# Fitting a minibinder to a transcription elongation factor

This site asks a binder to cover greasy surface while accommodating the charged side chains around it. The target, a transcription elongation factor family protein from Alteromonadales (possibly a single domain of it), presents leucines, prolines and aromatic rings beside acidic and basic residues. All structures and binding effects described here were predicted by computer, and none was measured in a laboratory.

Target sequence: MGENMNTRPNIVISCVDMAVIEHHLDETRLPREFLDELEVELARAKIVEPNVMPANVACLNRQVTFKVLETGKVFTKTLTAPDQVDKYDDSLSVFAPLGAALIGLSVGQSIQWKTNRGLQSVEIVHVAS

Starting minibinder, 63 residues: NEEEEEEEIIKIIAYLAYLDGDNFMYDTFLDLFYKLKDKGVSPKRIIKLLYDFARDYWEIFND

In silico complex, binder last:
């Protein structure tokens, strides 16, 4: 039914990472639908100074190991700003749908989102900081 | 010229996004292309990066 809202987990983002993300949001060619969803997620973020950023949180320039809940498969990607995808061999832009879903999640948290292929779900299993 | 090269690259981006089967991936790849181009990455290198990104992204959800 439509009476229960999807509850997304609260996320943690450093003020430095938030400034980077907001800069790219101002200069993006992404569709409004994607941006609206990302901005809603970011508005729920707890903003912290970089020196107190928890080690177990997915953030820019950290390797994030996650599980696709539908298949049980596990992957490791380094989250990046979109203009930094050339920085790592395993880059995943925070502006790709999967990257947007992961940013700010802590180990043990999961999130799902709609795609043309149906609902996709991931859980953070490890963060290398 | 640069406009003709960009048009060819946009067709490649559309093809890569079609393989992934998600409408947002076309816009994701287009945004990545212009952001990398703006910082001076050569178009040939950008397409290589997008191809590798598209392949890896596809494997996450289809294997």
């Amino acid at each position: 039914m439509g009476e229960n809202m999807n509850t997304r987990p609260n996320i943690v983002i450093s003020c430095v990472d938030m400034a980077v993300i907001e800069h790219h949001l101002d200069e993006t060619r992404l569709p409004r639908e994607f941006l609206d969803e990302l901005e809603v997620e970011l508005a729920r973020a707890k903003i912290v100074e970089p020196n107190v950023m928890p080690a177990n949180v997915a953030c820019l320039n950290r390797q994030v190991t996650f599980k696709v809940l539908e298949t049980g498969k596990v992957f490791t990607k380094t989250l990046t700003a979109p203009d930094q995808v050339d920085k790592y061999d395993d880059s995943l832009s925070v502006f790709a749908p999967l990257g947007a879903a992961l940013i700010g999640l802590s180990v043990g948290q999961s999130i799902q989102w709609k795609t043309n292929r149906g609902l996709q779900s991931v859980e953070i299993v490890h963060v290398a900081s | 010229n640069e406009e003709e090269e960009e048009e060819e690259i946009i067709k490649i981006i559309a093809y890569l996004a079609y393989l992934d089967g998600d409408n947002f991936m076309y816009d994701t790849f287009l945004d990545l292309f212009y952001k990398l181009k703006d910082k001076g990455v050569s178009p040939k290198r950008i397409i290589k990066l997008l191809y590798d990104f598209a392949r890896d992204y596809w494997e996450i959800f289809n294997d």

Each round made several substitutions in the parent sequence, meaning the best design so far. Target residues are always labelled as such, and all others belong to the binder.

## The contact faces of helices 2 and 3

Round 1 combined M25Y, R45H and F61Y. M25 lay against target P97, R45 grazed target D86, and F61 nestled among target L98, W113 and Q120. Predicted affinity fell sharply. The variant could not be placed reliably on the target, so contacts cannot explain the loss.

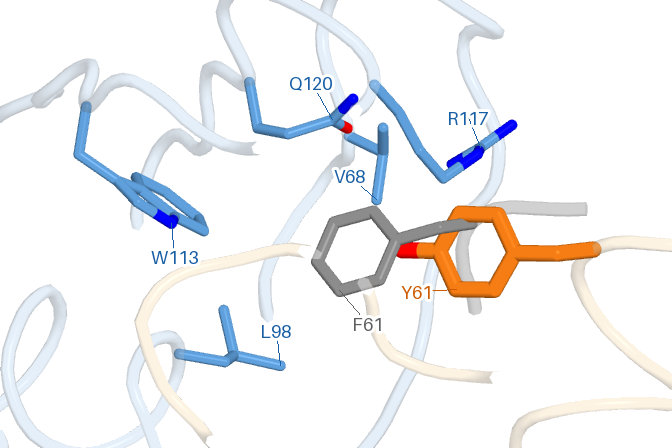
F61Y laid onto the earlier design's pose near target L98, W113 and Q120, with the old side chain gray, the new one orange and target residues blue. The close-ups each come from a single predicted structure, whose polar contacts are dashed; the text goes by what most predictions agree on, which may be fewer bonds.

Round 2 paired Y57Q with N62L. Y57, in helix 3, touched target L92 and L98 and hydrogen-bonded to the latter's backbone, while N62 only brushed target R117. The variant scored far below the parent sequence and had no dependable binding geometry. Losing the ring from a hydrophobic surface may have contributed, but N62L cannot be excluded.

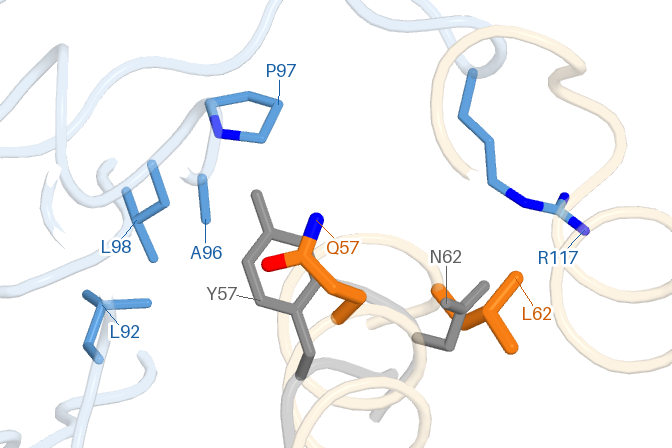
Y57Q and N62L with target L92, L98 and R117.

Round 3 made D31E, Y34F and K39R along helix 2. D31 hydrogen-bonded to target T28 and the backbone of target R29, Y34 leaned on that arginine, and K39 engaged target D83 and D86. Predicted binding was reduced. The binder's placement became uncertain, leaving it unclear which of these conservative substitutions mattered.

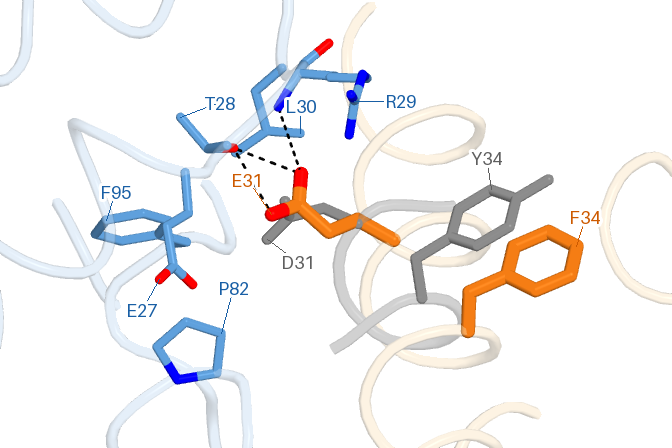
D31E and Y34F beside target T28, R29 and L30.

In round 4, T28I and L32F replaced residues resting on target A96 and on target P82 and V85, respectively. Predicted affinity decreased greatly, and no trustworthy arrangement of the complex emerged. Enlarging both side chains may have crowded this face of the helix.

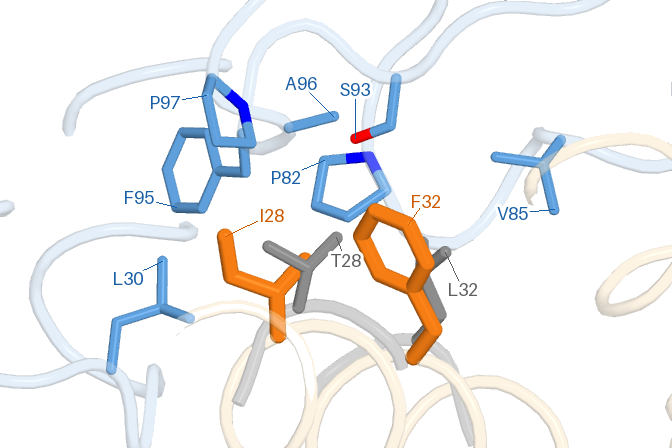
T28I and L32F near target P82, V85 and A96.

## The acidic rim

Round 5, still working from the starting design, introduced D38K, K39R and D52K. Neither aspartate had a steady partner, while K39 formed a salt bridge with target D86 and a hydrogen bond to the backbone of target D83. Predicted affinity rose, and all three substitutions were carried forward.

K38 now paired with target E27, R39 preserved the lysine's contacts, and K52 hydrogen-bonded to the backbone of target D89, despite approaching the like charge of target K77. A more positive binder probably suited this acidic rim, although no single substitution can take the credit.

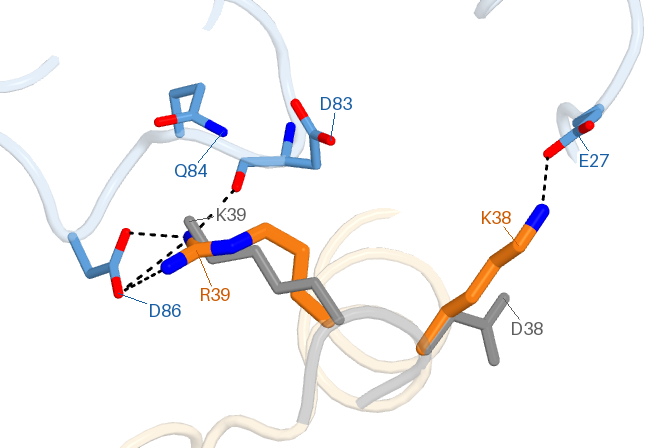
K39R and D38K facing target E27, D83 and D86.

## The nonpolar face of helix 2

Round 6 tried D27Y and L32I. D27 sat against target P31, and L32 against target P82 and V85. This design was predicted to bind much more tightly and became the parent sequence.

Y27 covered target L30 as well as target P31, I32 contacted target V85 and S93, and binder T28 gained a hydrogen bond to the backbone of target F95. An aromatic ring plausibly suits leucine and proline better than a carboxylate, which is costly to strip of water. The branching of isoleucine may also have helped the fit.

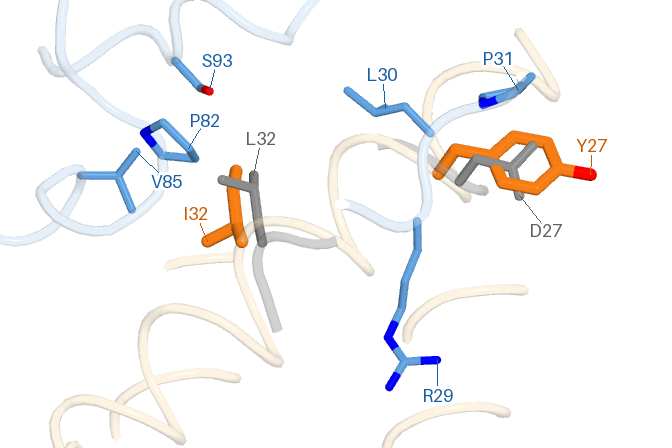
L32I and D27Y with target L30, P31, V85 and S93.

Round 7 brought F24M, T28V and R45E. F24 occupied a patch formed by target L30, P31, F34 and P97, binder T28 touched target A96 and bonded to the backbone of target F95, and R45 had no lasting contact. Predicted binding improved, and all three entered the parent sequence.

M24 covered the same patch, V28 stayed on target A96 without the hydrogen bond, and E45 remained unengaged. No new partner explains the gain. Flexible methionine may have fitted better, or valine, which has a methyl in place of threonine's hydroxyl, may have been easier to bury.

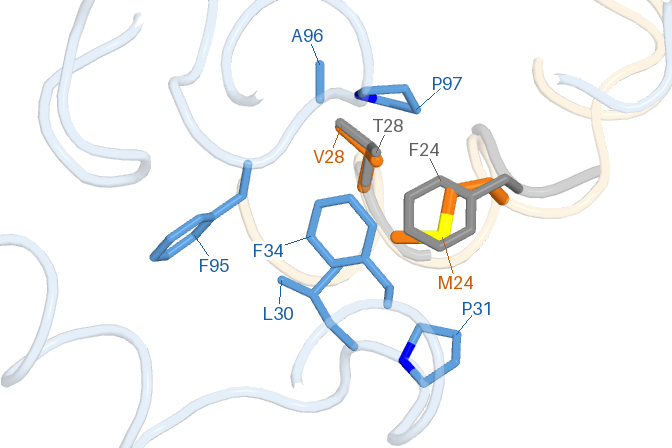
F24M and T28V against target L30, P31, F34, A96 and P97.

## The hydrophobic strands and neighbouring loops

Round 8 combined N23T, F53W and F61Y. N23 skimmed target N116, F53 lay on target V85, L92 and S93, and F61 met target V68, L98, W113 and Q120. Predicted affinity decreased. W53 retained only target V85, while Y61 kept target W113 but shifted toward target T115 and N116. Either enlarged ring may have fitted the hydrophobic surface less well than phenylalanine.

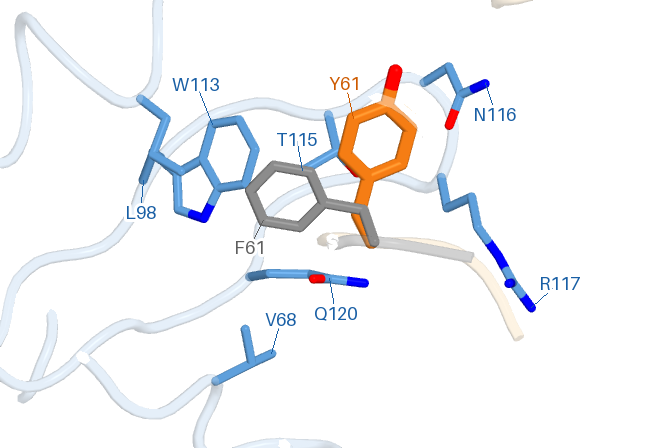
F61Y among target V68, L98, W113, T115 and N116.

Round 9 made L30A and K35F. Binder L30 rested on target R29, while K35 hydrogen-bonded to target H24 and E27 and lay along target P82 and D83. The variant was predicted to bind far more weakly. A30 no longer reached the target, and F35 filled the lysine's place without its hydrogen bonds. The lost leucine contact, a bulky ring among polar groups, or both could be responsible.

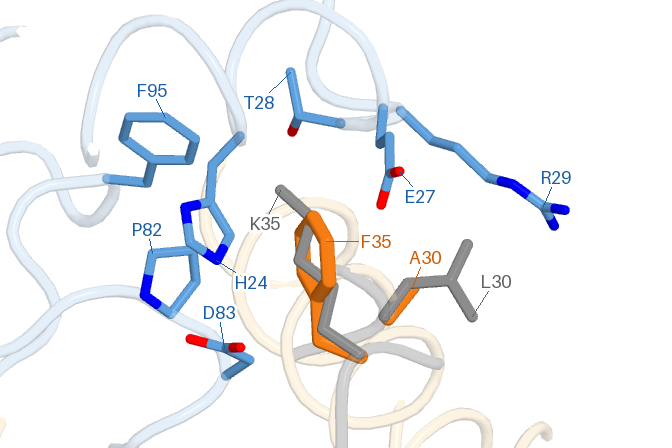
K35F and L30A near target H24, E27, R29 and D83.

Round 10 tested D20L, K38D and Y57H. D20 and K38 formed salt bridges with target R117 and E27, respectively, and Y57 contacted target L92, A96 and L98. Predicted binding was essentially unchanged, and the parent sequence stayed. None of the new residues held a steady contact, though G21 gained a backbone hydrogen bond to target N116. Such adjustments may have compensated, and the result cautions against blaming round 2 simply on losing tyrosine.

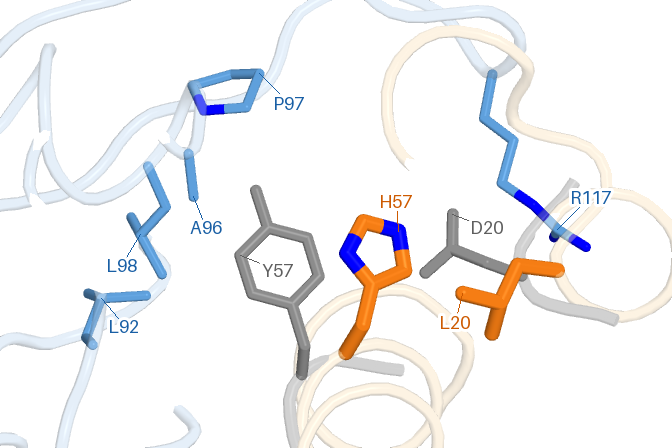
Y57H and D20L with target L92, A96, L98 and R117.

Round 11 introduced D22Q, R39Q and I60W. D22 hovered near target T115, N116 and R117, R39 bridged to target D86, and I60 sat among target F66, F75, K77 and L98. Predicted affinity fell steeply. Q39 hydrogen-bonded to target D83 but lacked the salt bridge. W60 exchanged target F66 for target L92, and both Y57 and F61 lost target L98. Tryptophan may have displaced its neighbours, although the missing charge is another candidate.

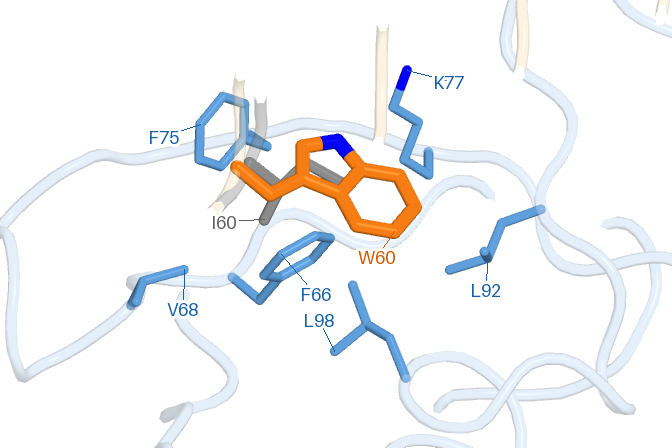
I60W among target F66, F75, K77, L92 and L98.

In round 12, M24L altered the residue on target L30, P31, F34 and P97, and L49D the one on target D86. The variant scored about level with the parent sequence and was not kept. L24 held its patch except for target L30, suggesting some freedom in hydrophobic shape. D49 put a negative charge beside target D86 without an evident net cost.

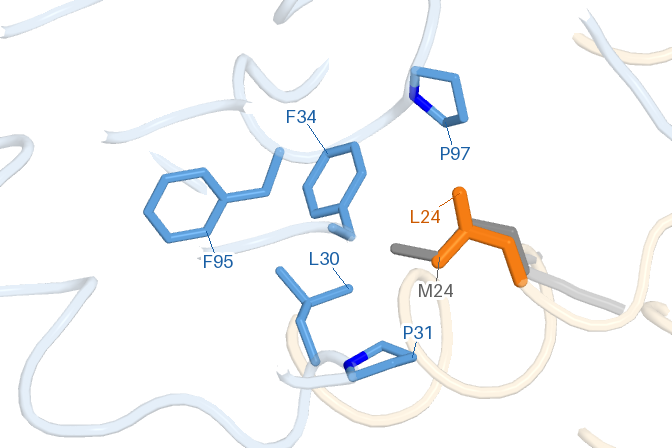
M24L beside target L30, P31, F34 and P97.

Round 13 combined L36M, D56F and F61I. L36 touched target D83 and D86, D56 paired with target K77, and F61 lay against target V68, L98, W113 and Q120. Predicted binding was reduced. M36 added target V85, F56 traded the salt bridge for contact with target F75, K77 and L98, and I61 reached only target W113 and T115. The added nonpolar contact may not have repaid the loss of the charge pair or of the ring at position 61.

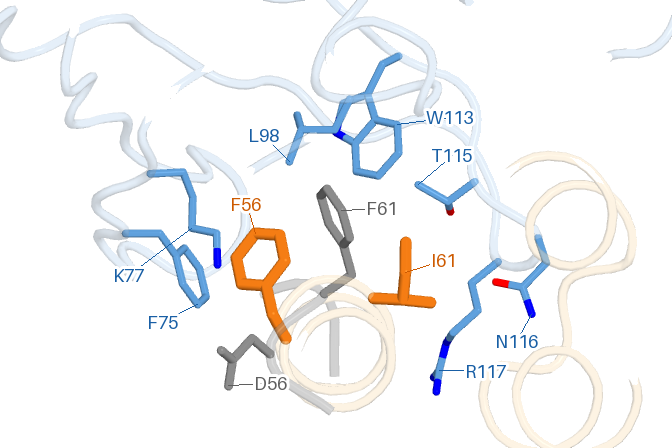
F61I and D56F with target F75, K77, L98 and W113.

Round 14 paired Y27I with L30F. Y27 covered target L30 and P31, and binder L30 touched target R29. A large decrease in predicted affinity followed. I27 kept the same partners, perhaps covering them less fully, while F30 made no stable contact. As in round 9, replacing binder L30 accompanied a heavy loss, which suggests that it mattered, though neither round isolated it.

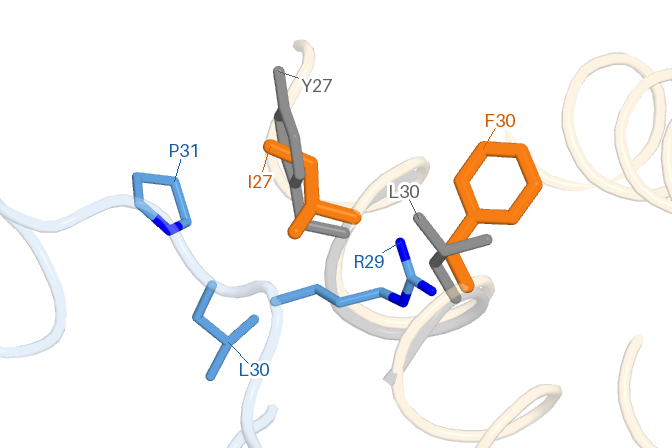
Y27I and L30F beside target R29, L30 and P31.

## Polar contacts around the edge

Round 15 made K35S, K38D and D63N. K35 hydrogen-bonded to target H24 and E27, K38 paired with target E27, and D63 with target K73. Predicted affinity hardly moved, and the parent sequence was retained. Those bonds disappeared, but S35 still touched target P82 and D83, and D31 picked up a hydrogen bond to target H24. Lysine therefore seemed replaceable at position 35, so its lost bonds alone are unlikely to explain round 9.

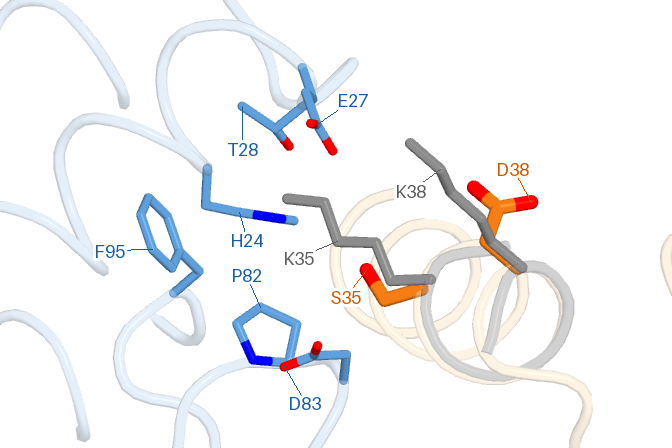
K35S and K38D near target H24, E27, P82 and D83.

Round 16 tried D20L, N23E and D63N. The aspartates formed salt bridges with target R117 and K73, respectively, and N23 grazed target N116. Predicted binding was about the same, and nothing was carried forward. L20 and E23 made only glancing contact, while N63 rested on target K73. These peripheral salt bridges probably added little, as is common where water competes for the charges.

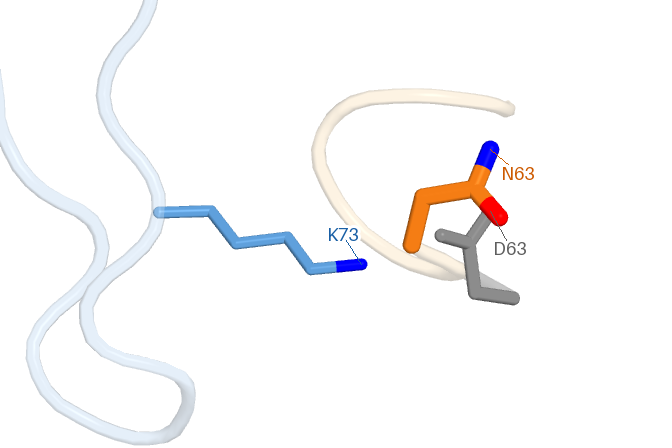
D63N next to target K73.

In round 17, D20Y replaced the partner of target R117, and Y34E the ring lying on target R29. The design scored roughly alongside the parent sequence, which stayed in place. Y20 had no steady partner, but E34 formed a salt bridge with target R29. Arginine can accept either a ring or a carboxylate, so the exchange may have been nearly even.

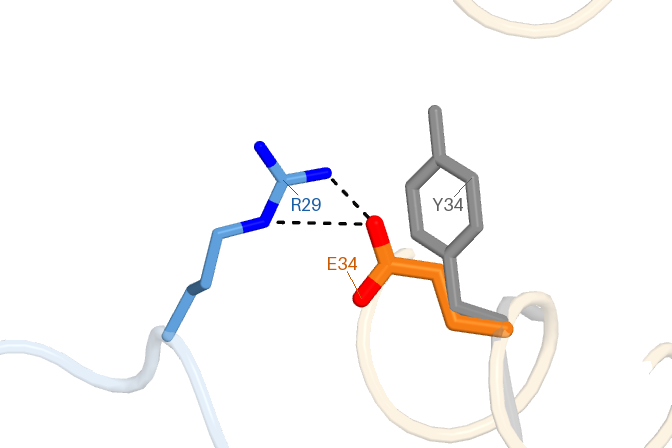
Y34E next to target R29.

## Around target V85 and D86

Round 18 combined I32E and E59R. I32 contacted target V85 and S93, whereas E59 scarcely reached target F75. The variant was predicted to bind more weakly. E32 kept only target V85, R59 remained marginal, and Y57 lost its hydrogen bond to the backbone of target L98. Pressing a carboxylate against valine seems the likelier cause.

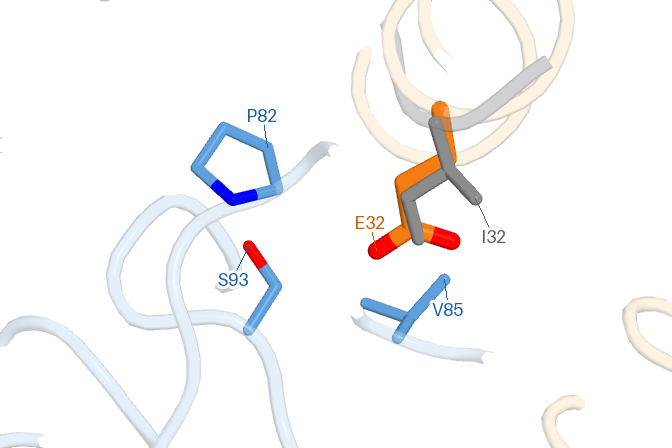
I32E with target P82, V85 and S93.

Round 19 introduced G21A and L49E. G21, in a loop, lightly touched target N116 and R117, and L49 lay on target D86. Predicted affinity fell. Both new residues kept those neighbours, while K52 switched from the backbone of target D89 to a salt bridge with it and F53 lost target V85. Because aspartate at position 49 was tolerated in round 12, repulsion alone is an unconvincing explanation. Glutamate's longer reach or the loss of glycine's flexibility may have mattered.

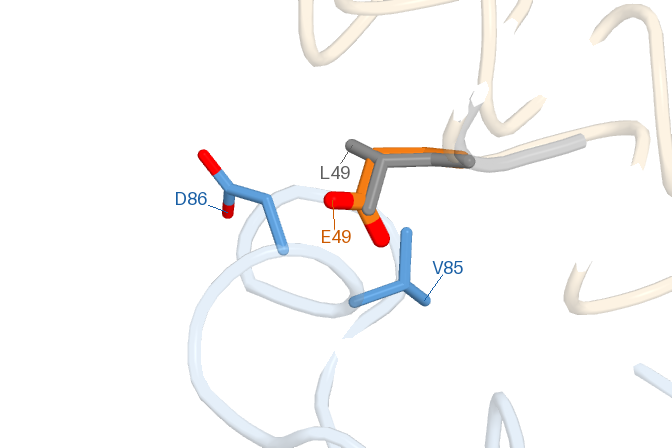
L49E beside target V85 and D86.

## The whole interface

The best design was the one from round 7, predicted to bind far more tightly than the start. It carried F24M, D27Y, T28V, L32I, D38K, K39R, R45E and D52K.

Final sequence: NEEEEEEEIIKIIAYLAYLDGDNMMYYVFLDIFYKLKKRGVSPKEIIKLLYKFARDYWEIFND

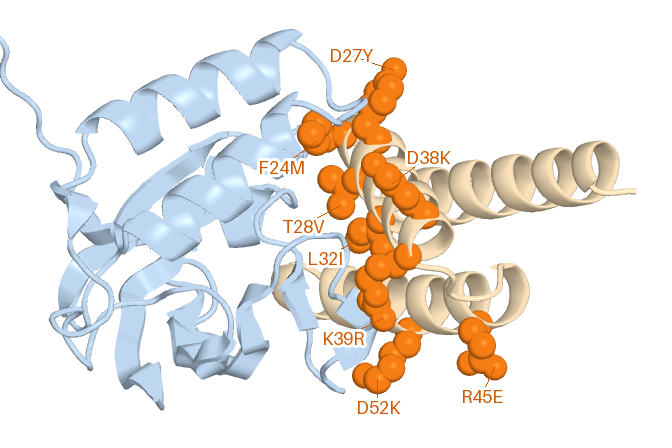
The final complex, with the target pale blue, the binder pale orange and side chains that differ from the start as orange spheres.

Because substitutions always came in groups, preferences at single positions remain inferences. On helix 2, the predictions favored methionine or leucine at 24 and tyrosine at 27 over the patch around target P31, valine at 28 on target A96, leucine at 30 on target R29, and isoleucine at 32 on target V85. On helix 3, they favored keeping F53, I60 and F61 against the target's hydrophobic strands, with D56 beside target K77.

At the acidic rim, the predictions favored a more positive surface that included R39 and K52, while positions 20, 38 and 63 tolerated losing their salt bridges. They argued against phenylalanine at 32 or 35, glutamate at 32, tryptophan at 53 or 60, and replacing binder L30 or F61. Overall, they favored closely fitting nonpolar side chains at the centre of the interface, without extra bulk or buried charge.